# Fitting a nanobody to a phage minor tail protein

The site on this minor tail protein, from an unclassified Caudoviricetes phage, poses a mixed chemical problem. Greasy side chains lie among hydroxyl groups and exposed backbone, so a binder must cover nonpolar surface without leaving buried polar groups unpaired. Nothing here is measured: all structures and effects are predictions.

Target: MASNLQRIANHTDINVSVANNLITVPSNKQYLLKSLYLFNSRSDTLSITYSVYLVPPERPFNIAEVGAPAKTSLLWNQIIVPGELHTKEFNLLVMNPGDKLVIYTGSANGVVAHAHGLVIE

Starting nanobody: QVQLQESGGGLEQPGGSLRLSCATSGVTSDIDNIGWYRQAPGKQRELVATFLEDGDIFYADFVEGRFTISRDNAKNTVYLQMNGLRPEDTAVYYCHALEIDRKNPRFLGYWGQGTQVTVSS

Folding the sequences together gives this model.
């Protein structure tokens, strides 16, 4: 099977007030997400809480999922300090048509995200 | 375990004012991200105003300067002063807080039971 390794998303300033859709998979494609990079670009000393969700189209993201223990789309959460780069590499993370990768942050602006993976048509 | 109790809702006329209160208890860590959401019938819960982790305040665009969030740490209480009320402000208003454990880096979200605000025409 032929597929292309691509940068799926980059350089997103994440707005803390709402769920941020970093990736939305088009209806005619499937993604194999390979890597996600998160960087705290703030110049002050503020550490930022964040959480990352894999959200299917049939159950849209609800802000009440933030910090909830069960029945969530949560992949992971963490605290990221200024100048720190968090990297996640996935062996097999399939995103089907309509799936979203959603990021929540606890502070306005300052988290920059990049995502790479295989685009399958 | 963190508990949040809202009060101060009620029936008001357009242009009127209400002050909502959210009493917090059971806190074992600092709560830096705490604020107000609302949910009208048939709609998703939406952010109204919140303190952020850096101490800044975020207001949703629809607030348009009419609401002011404040806190009294001696009383463990967060307030929402609502002025210039409109019929579209009718909703259940919920207090929401994130408790952050920086030693075991995770966070948990807590919701109050809500207080009804009704603005008649």
């Amino acid at each position: 099977m032929a597929s292309n390794l691509q940068r799926i998303a980059n350089h997103t300033d994440i707005n803390v007030s709402v769920a941020n859709n970093l990736i939305t998979v088009p209806s005619n494609k499937q993604y194999l997400l390979k890597s996600l990079y998160l960087f705290n670009s703030r110049s002050d000393t503020l550490s930022i809480t964040y959480s990352v969700y894999l959200v299917p189209p049939e159950r849209p993201f609800n802000i009440a999922e933030v910090g909830a223990p069960a029945k969530t789309s949560l992949l992971w959460n963490q605290i990221i300090v200024p100048g720190e780069l968090h990297t996640k590499e996935f062996n097999l993370l399939v995103m089907n048509p309509g799936d979203k990768l959603v990021i929540y942050t606890g502070s306005a602006n300052g988290v920059v995200a990049h995502a790479h993976g295989l685009v399958i048509e | 375990q963190v508990q949040l109790q809202e009060s101060g809702g009620g029936l008001e006329q357009p242009g009127g004012s209400l002050r909502l209160s959210c009493a917090t208890s059971g806190v074992t860590s600092d709560i830096d991200n705490i604020g107000w959401y609302r949910q009208a019938p048939g709609k998703q819960r939406e952010l109204v105003a919140t303190f952020l982790e850096d101490g800044d305040i975020f207001y949703a665009d629809f607030v348009e300067g009419r609401f002011t969030i404040s806190r009294d740490n001696a009383k463990n209480t967060v307030y929402l002063q609502m002025n210039g009320l409109r019929p579209e402000d009718t909703a259940v208003y919920y207090c929401h807080a994130l408790e952050i454990d920086r030693k075991n880096p995770r966070f948990l979200g807590y919701w109050g039971q809500g207080t009804q605000v009704t603005v008649s025409s």

Numbering is sequential along each chain, rather than by an antibody scheme. Mutations are always in the nanobody, and each variant is built on and compared with the template, the best design so far.

## 1. N33Y, F58L, F107D

Problem: CDR1's N33 grazes target Y104 and G106, CDR2's F58 has no steady contact, and CDR3's F107 packs against target T49, G67 and N77. Does this variant retain less affinity than the template?

Solution: Yes, far less is predicted, and no reliable pose emerges. Burying aspartate in place of a ring may be costly, though any of the mutations could be responsible.

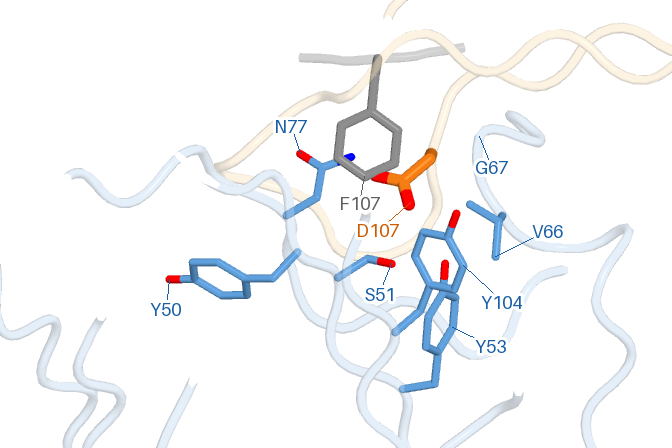
F107D, overlaid on the earlier pose near target V66, G67, N77 and Y104, with the old side chain gray, the new orange and target residues blue. Here and below, any dashes link polar atoms that lie close in one sampled model; the text goes by what most predictions agree on, which may be fewer bonds.

## 2. N33G, I100T, R102Y

Problem: N33 grazes target Y104 and G106. In CDR3, I100 rests on target T49, and R102 brushes target S47 and I79. True or false: these mutations strengthen binding.

Solution: True, predicted binding improves greatly, and this becomes the template. T100 hydrogen-bonds to target T49, which binder E53 releases, and both T100 and Y102 pack against target I79. G33 makes no steady contact, but neighboring D32 gains a backbone bond to target S107, and framework Y37 bonds to target S17 and Y104. Better polar pairing may explain the gain, but no mutation is tested alone.

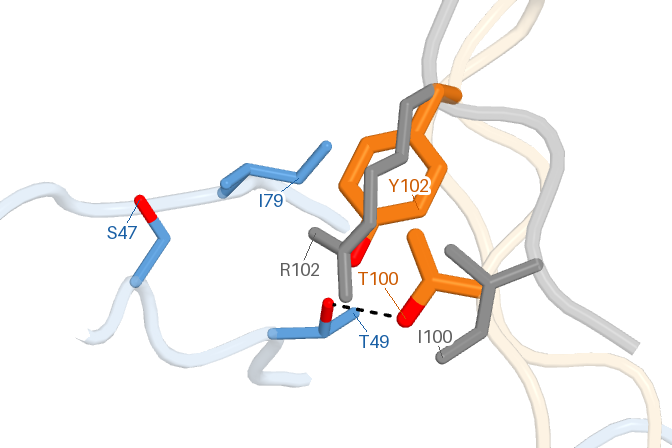
I100T and R102Y beside target S47, T49 and I79.

## 3. E53S, T100Q, R106Q

Problem: CDR2's E53 packs on target L46 and hydrogen-bonds to S107, T100 bonds to target T49, and CDR3's R106 leans on target N77. How would you describe the impact on binding?

Solution: Strongly negative, most likely, with no dependable pose. Serine may be too short, or glutamine too long, to preserve those bonds.

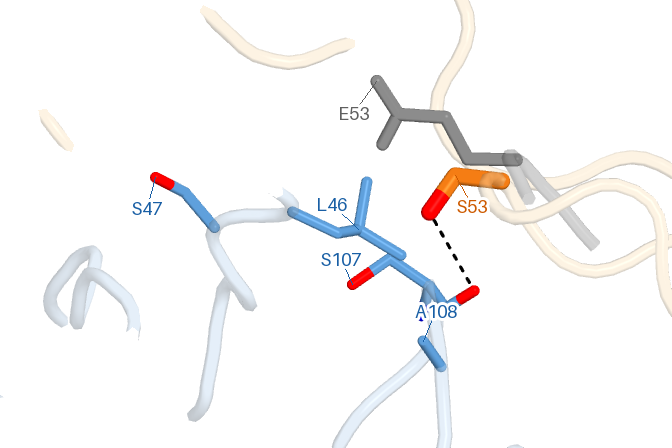
E53S near target L46 and S107.

## 4. F58K, F107L

Problem: F58 now touches target V16, while F107 spreads across target T49 to S51, V66 and Y104 to G106. Does this variant retain less affinity?

Solution: No, it is predicted to hold more, and both mutations join the template. K58 keeps the V16 contact and hydrogen-bonds to target N15, as suits a greasy stem with a polar tip. L107 covers just target T49, V66 and Y104. Binder D54 gains a backbone bond to target S107, so the smaller residues may let the loops settle.

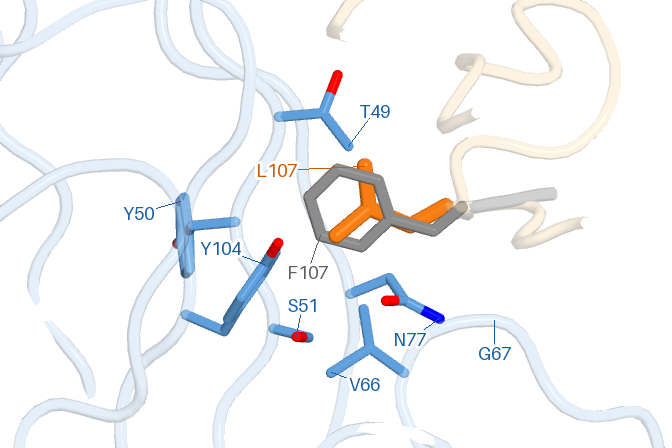
F107L among target T49, V66 and Y104.

## 5. L52H, D54M, Y102F

Problem: In CDR2, L52 packs on target V16 and D54 forms a salt bridge with target R42. Y102 covers target I79. True or false: these mutations strengthen binding.

Solution: False; modelled binding gets much weaker. H52 adds bonds to target S17 and G106, and F102 keeps I79. But uncharged M54 loses the salt bridge, and binder positions 32, 53 and 54 lose bonds to target S107, probably outweighing the additions.

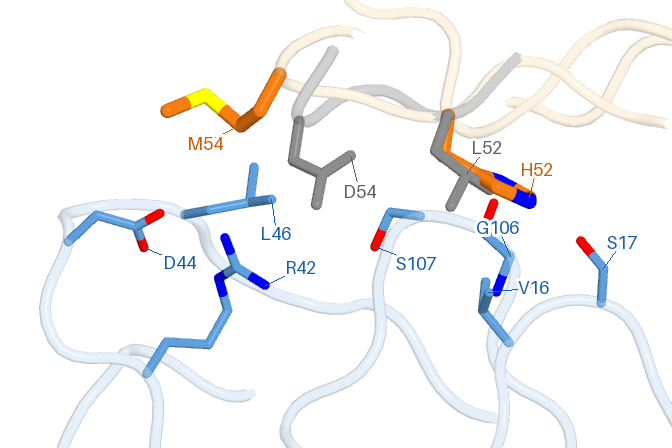
L52H and D54M near target V16, S17 and R42.

## 6. L52F, E53R, L108I

Problem: L52 touches target V16, E53 holds target S107, and CDR3's L108 skims target G67. What is the impact on binding?

Solution: Very negative, in the model. F52 reaches target A108 as well, and I108 still skims G67. R53 bonds to the target's S47 backbone instead, and binder D32 also loses its S107 bonds. Added bulk or reversed charge may disrupt this network.

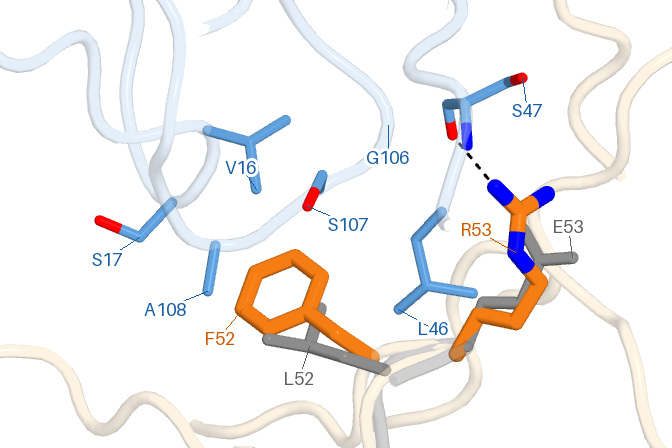
L52F and E53R near target V16, S47 and S107.

## 7. D32Q, T50S, L107I

Problem: D32 bonds to target S107 through backbone and side chain, CDR2's T50 grazes target S17, and L107 packs on target T49, V66 and Y104. Is less affinity retained?

Solution: Yes, far less is expected. S50 still grazes S17, but Q32 touches S107 without bonding. I107 keeps T49 and trades V66 and Y104 for target N77, suggesting that branching position matters alongside hydrophobicity.

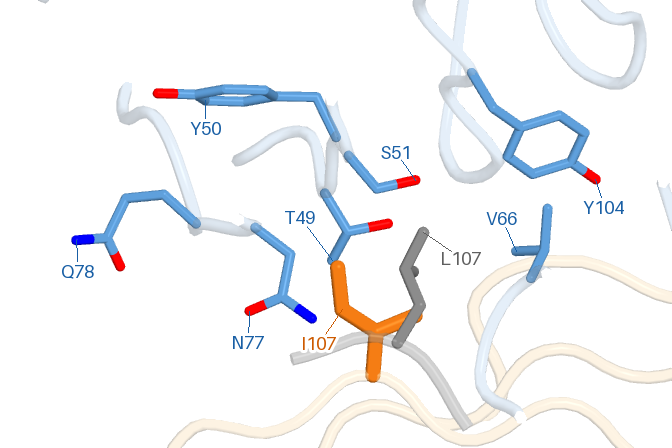
L107I near target T49, V66, N77 and Y104.

## 8. L52F, Y102A, R106G

Problem: L52, Y102 and R106 rest on target V16, I79 and N77, respectively. True or false: these mutations strengthen binding.

Solution: False; predicted binding falls sharply, leaving no credible pose. Trimming two CDR3 side chains plausibly removes useful packing, while phenylalanine may crowd CDR2.

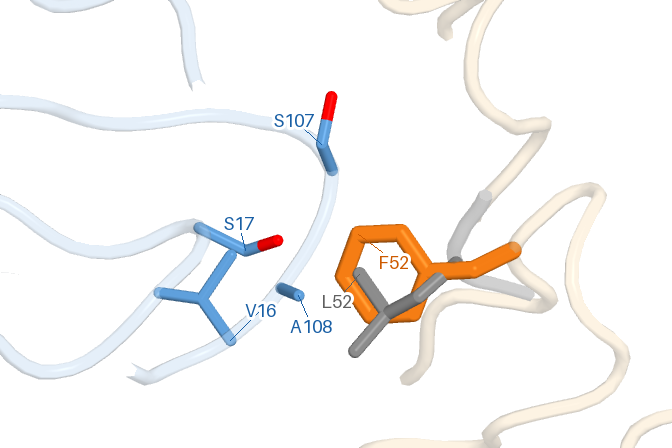
L52F, overlaid on the earlier pose near target V16 and A108.

## 9. D32N, L98T

Problem: D32 bonds to target S107, and CDR3's L98 packs against target Y104. How does binding respond?

Solution: Very badly, most likely. N32 touches S107 without bonding, binder E53 and D54 each lose a bond to it, and T98 loses steady contact. Even aspartate's neutral look-alike may not sustain the network, though the shorter residue at 98 could share the blame.

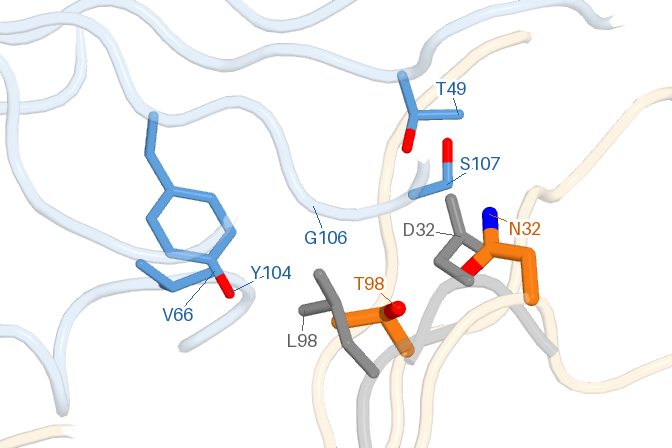
D32N and L98T near target Y104 and S107.

## 10. D32G, L108F

Problem: D32 packs on target G106 and bonds to S107, while L108 skims target G67. Does this variant retain less affinity?

Solution: Yes, much less is computed. G32 loses steady contact, and F108 gains none. The pose shifts, breaking framework hydrogen bonds from Y37 and Q44, which suggests D32 helps position the whole nanobody.

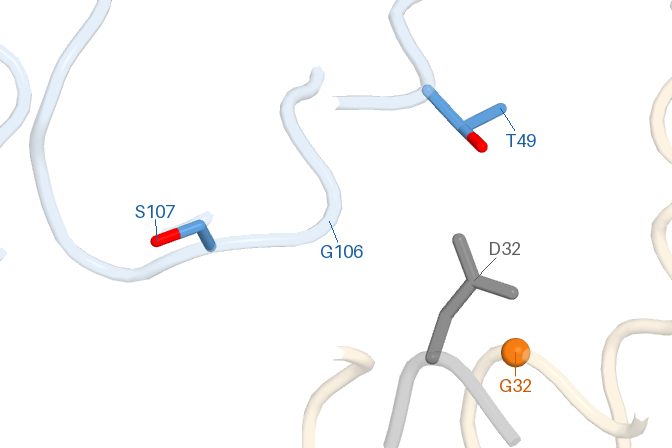
D32G near target G106 and S107.

## 11. T50E, P105H, G109H

Problem: T50 grazes target S17. In CDR3, P105 packs on target I79, and G109 pairs backbones with target G67. True or false: these mutations strengthen binding.

Solution: False; modelled binding weakens greatly. E50 still grazes S17, H105 only brushes I79, and H109 exchanges its backbone bond for packing on target V66 and Y104. Binder D32 loses its hold too. Proline and glycine may maintain the loop shape these contacts need.

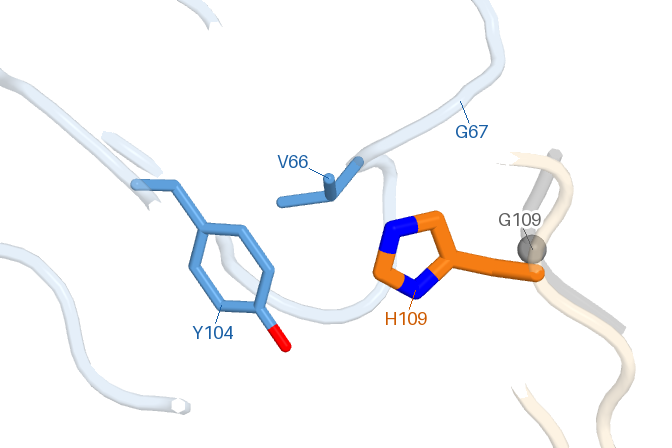
G109H beside target V66, G67 and Y104.

## 12. D32S, L52P

Problem: D32 bonds to target S107, and L52 sits against target V16. What is the effect on binding?

Solution: Strongly negative, by prediction. P52 keeps V16, but S32 scarcely reaches S107, and binder E53 loses a bond there. Serine may be too short, or proline may distort CDR2.

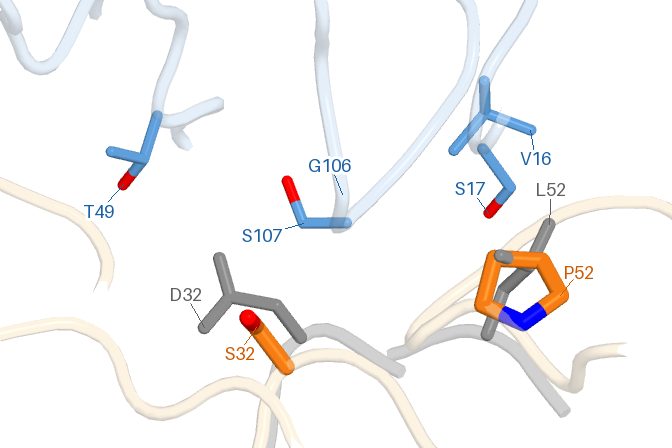
L52P and D32S near target V16, G106 and S107.

## 13. R106G, G109N

Problem: R106 leans on target N77, and G109 pairs with the target's G67 backbone. Is less affinity retained?

Solution: Yes, far less is predicted. G106 of the binder hardly meets N77, and N109 bonds to the target's V66 backbone instead of G67. As with histidine, a side chain at 109 may prevent the close backbone approach that glycine allows.

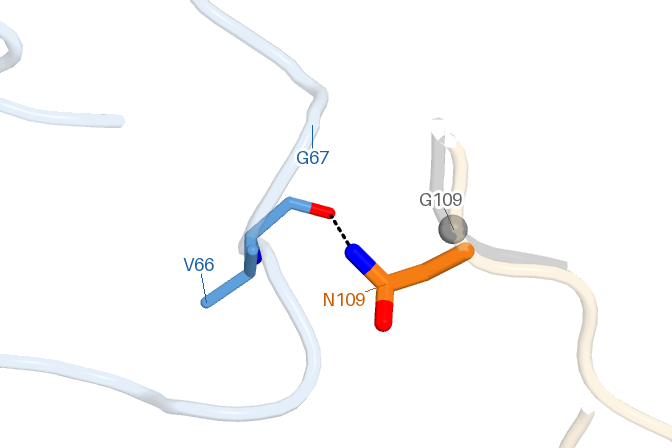
G109N beside target V66 and G67.

## 14. L52F, R106L

Problem: L52 contacts target V16, and R106 contacts target N77. True or false: these mutations strengthen binding.

Solution: False; expected binding drops steeply, with no trustworthy pose. Phenylalanine may be too bulky, or leucine a poor partner for polar N77; there are no contacts to settle it.

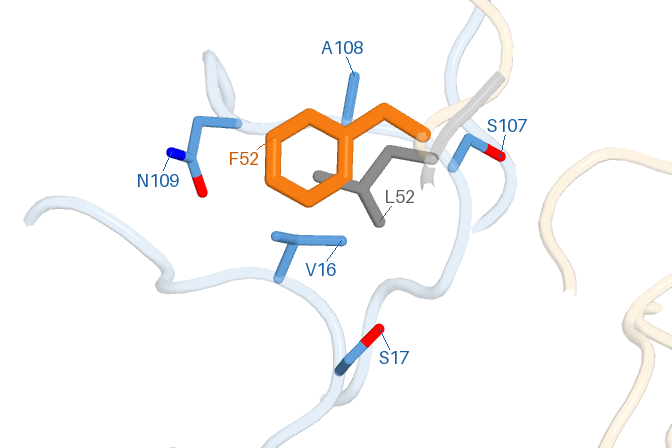
L52F near target V16, S17 and A108.

## 15. D32Q, K58M, T100H

Problem: D32, K58 and T100 hydrogen-bond to target S107, N15 and T49, respectively. How would you describe the impact?

Solution: Very negative, most likely, and no convincing pose forms. Methionine lacks lysine's bonding tip, while glutamine and histidine may be too large to reproduce the other bonds.

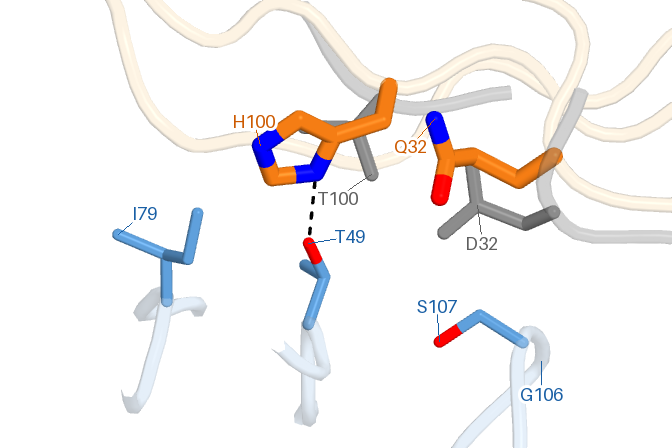
T100H and D32Q near target T49, I79 and S107.

## What this target wants

The best design is variant 4, carrying N33G, F58K, I100T, R102Y and F107L. It has a confidently modelled interface and is predicted to bind far better than the starting nanobody.

Final sequence: QVQLQESGGGLEQPGGSLRLSCATSGVTSDIDGIGWYRQAPGKQRELVATFLEDGDIKYADFVEGRFTISRDNAKNTVYLQMNGLRPEDTAVYYCHALETDYKNPRLLGYWGQGTQVTVSS

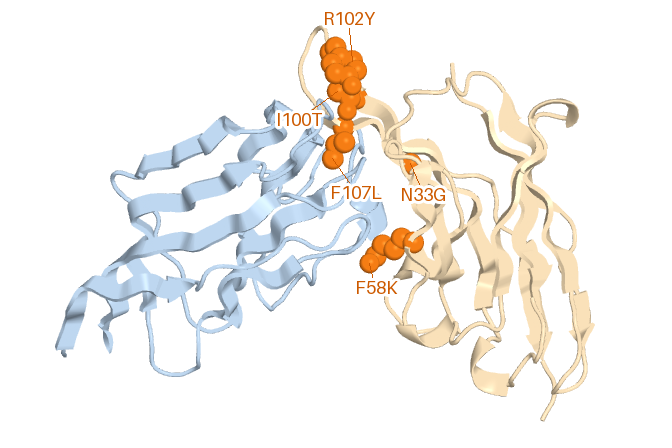
The final complex, with the target pale blue, the nanobody pale orange and side chains that differ from the start as orange spheres.

The predictions favor a polar network around target S107, built from binder D32, E53 and D54, with D54 also pairing with target R42. They favor threonine at 100 for target T49 and lysine at 58 for target N15.

For packing, they favor leucines at 52, 98 and 107 against target V16, Y104 and V66, with Y102 and P105 over target I79 and R106 against target N77. Glycine at 109 permits backbone pairing with target G67. Framework Y37, R45 and W111 cover the target's I63 and A64.

The predictions discourage replacing the acidic trio, putting rings at 52, shortening R106 or adding a side chain at 109, even when new contacts appear. Because every variant combines mutations, these preferences for individual positions remain inferences.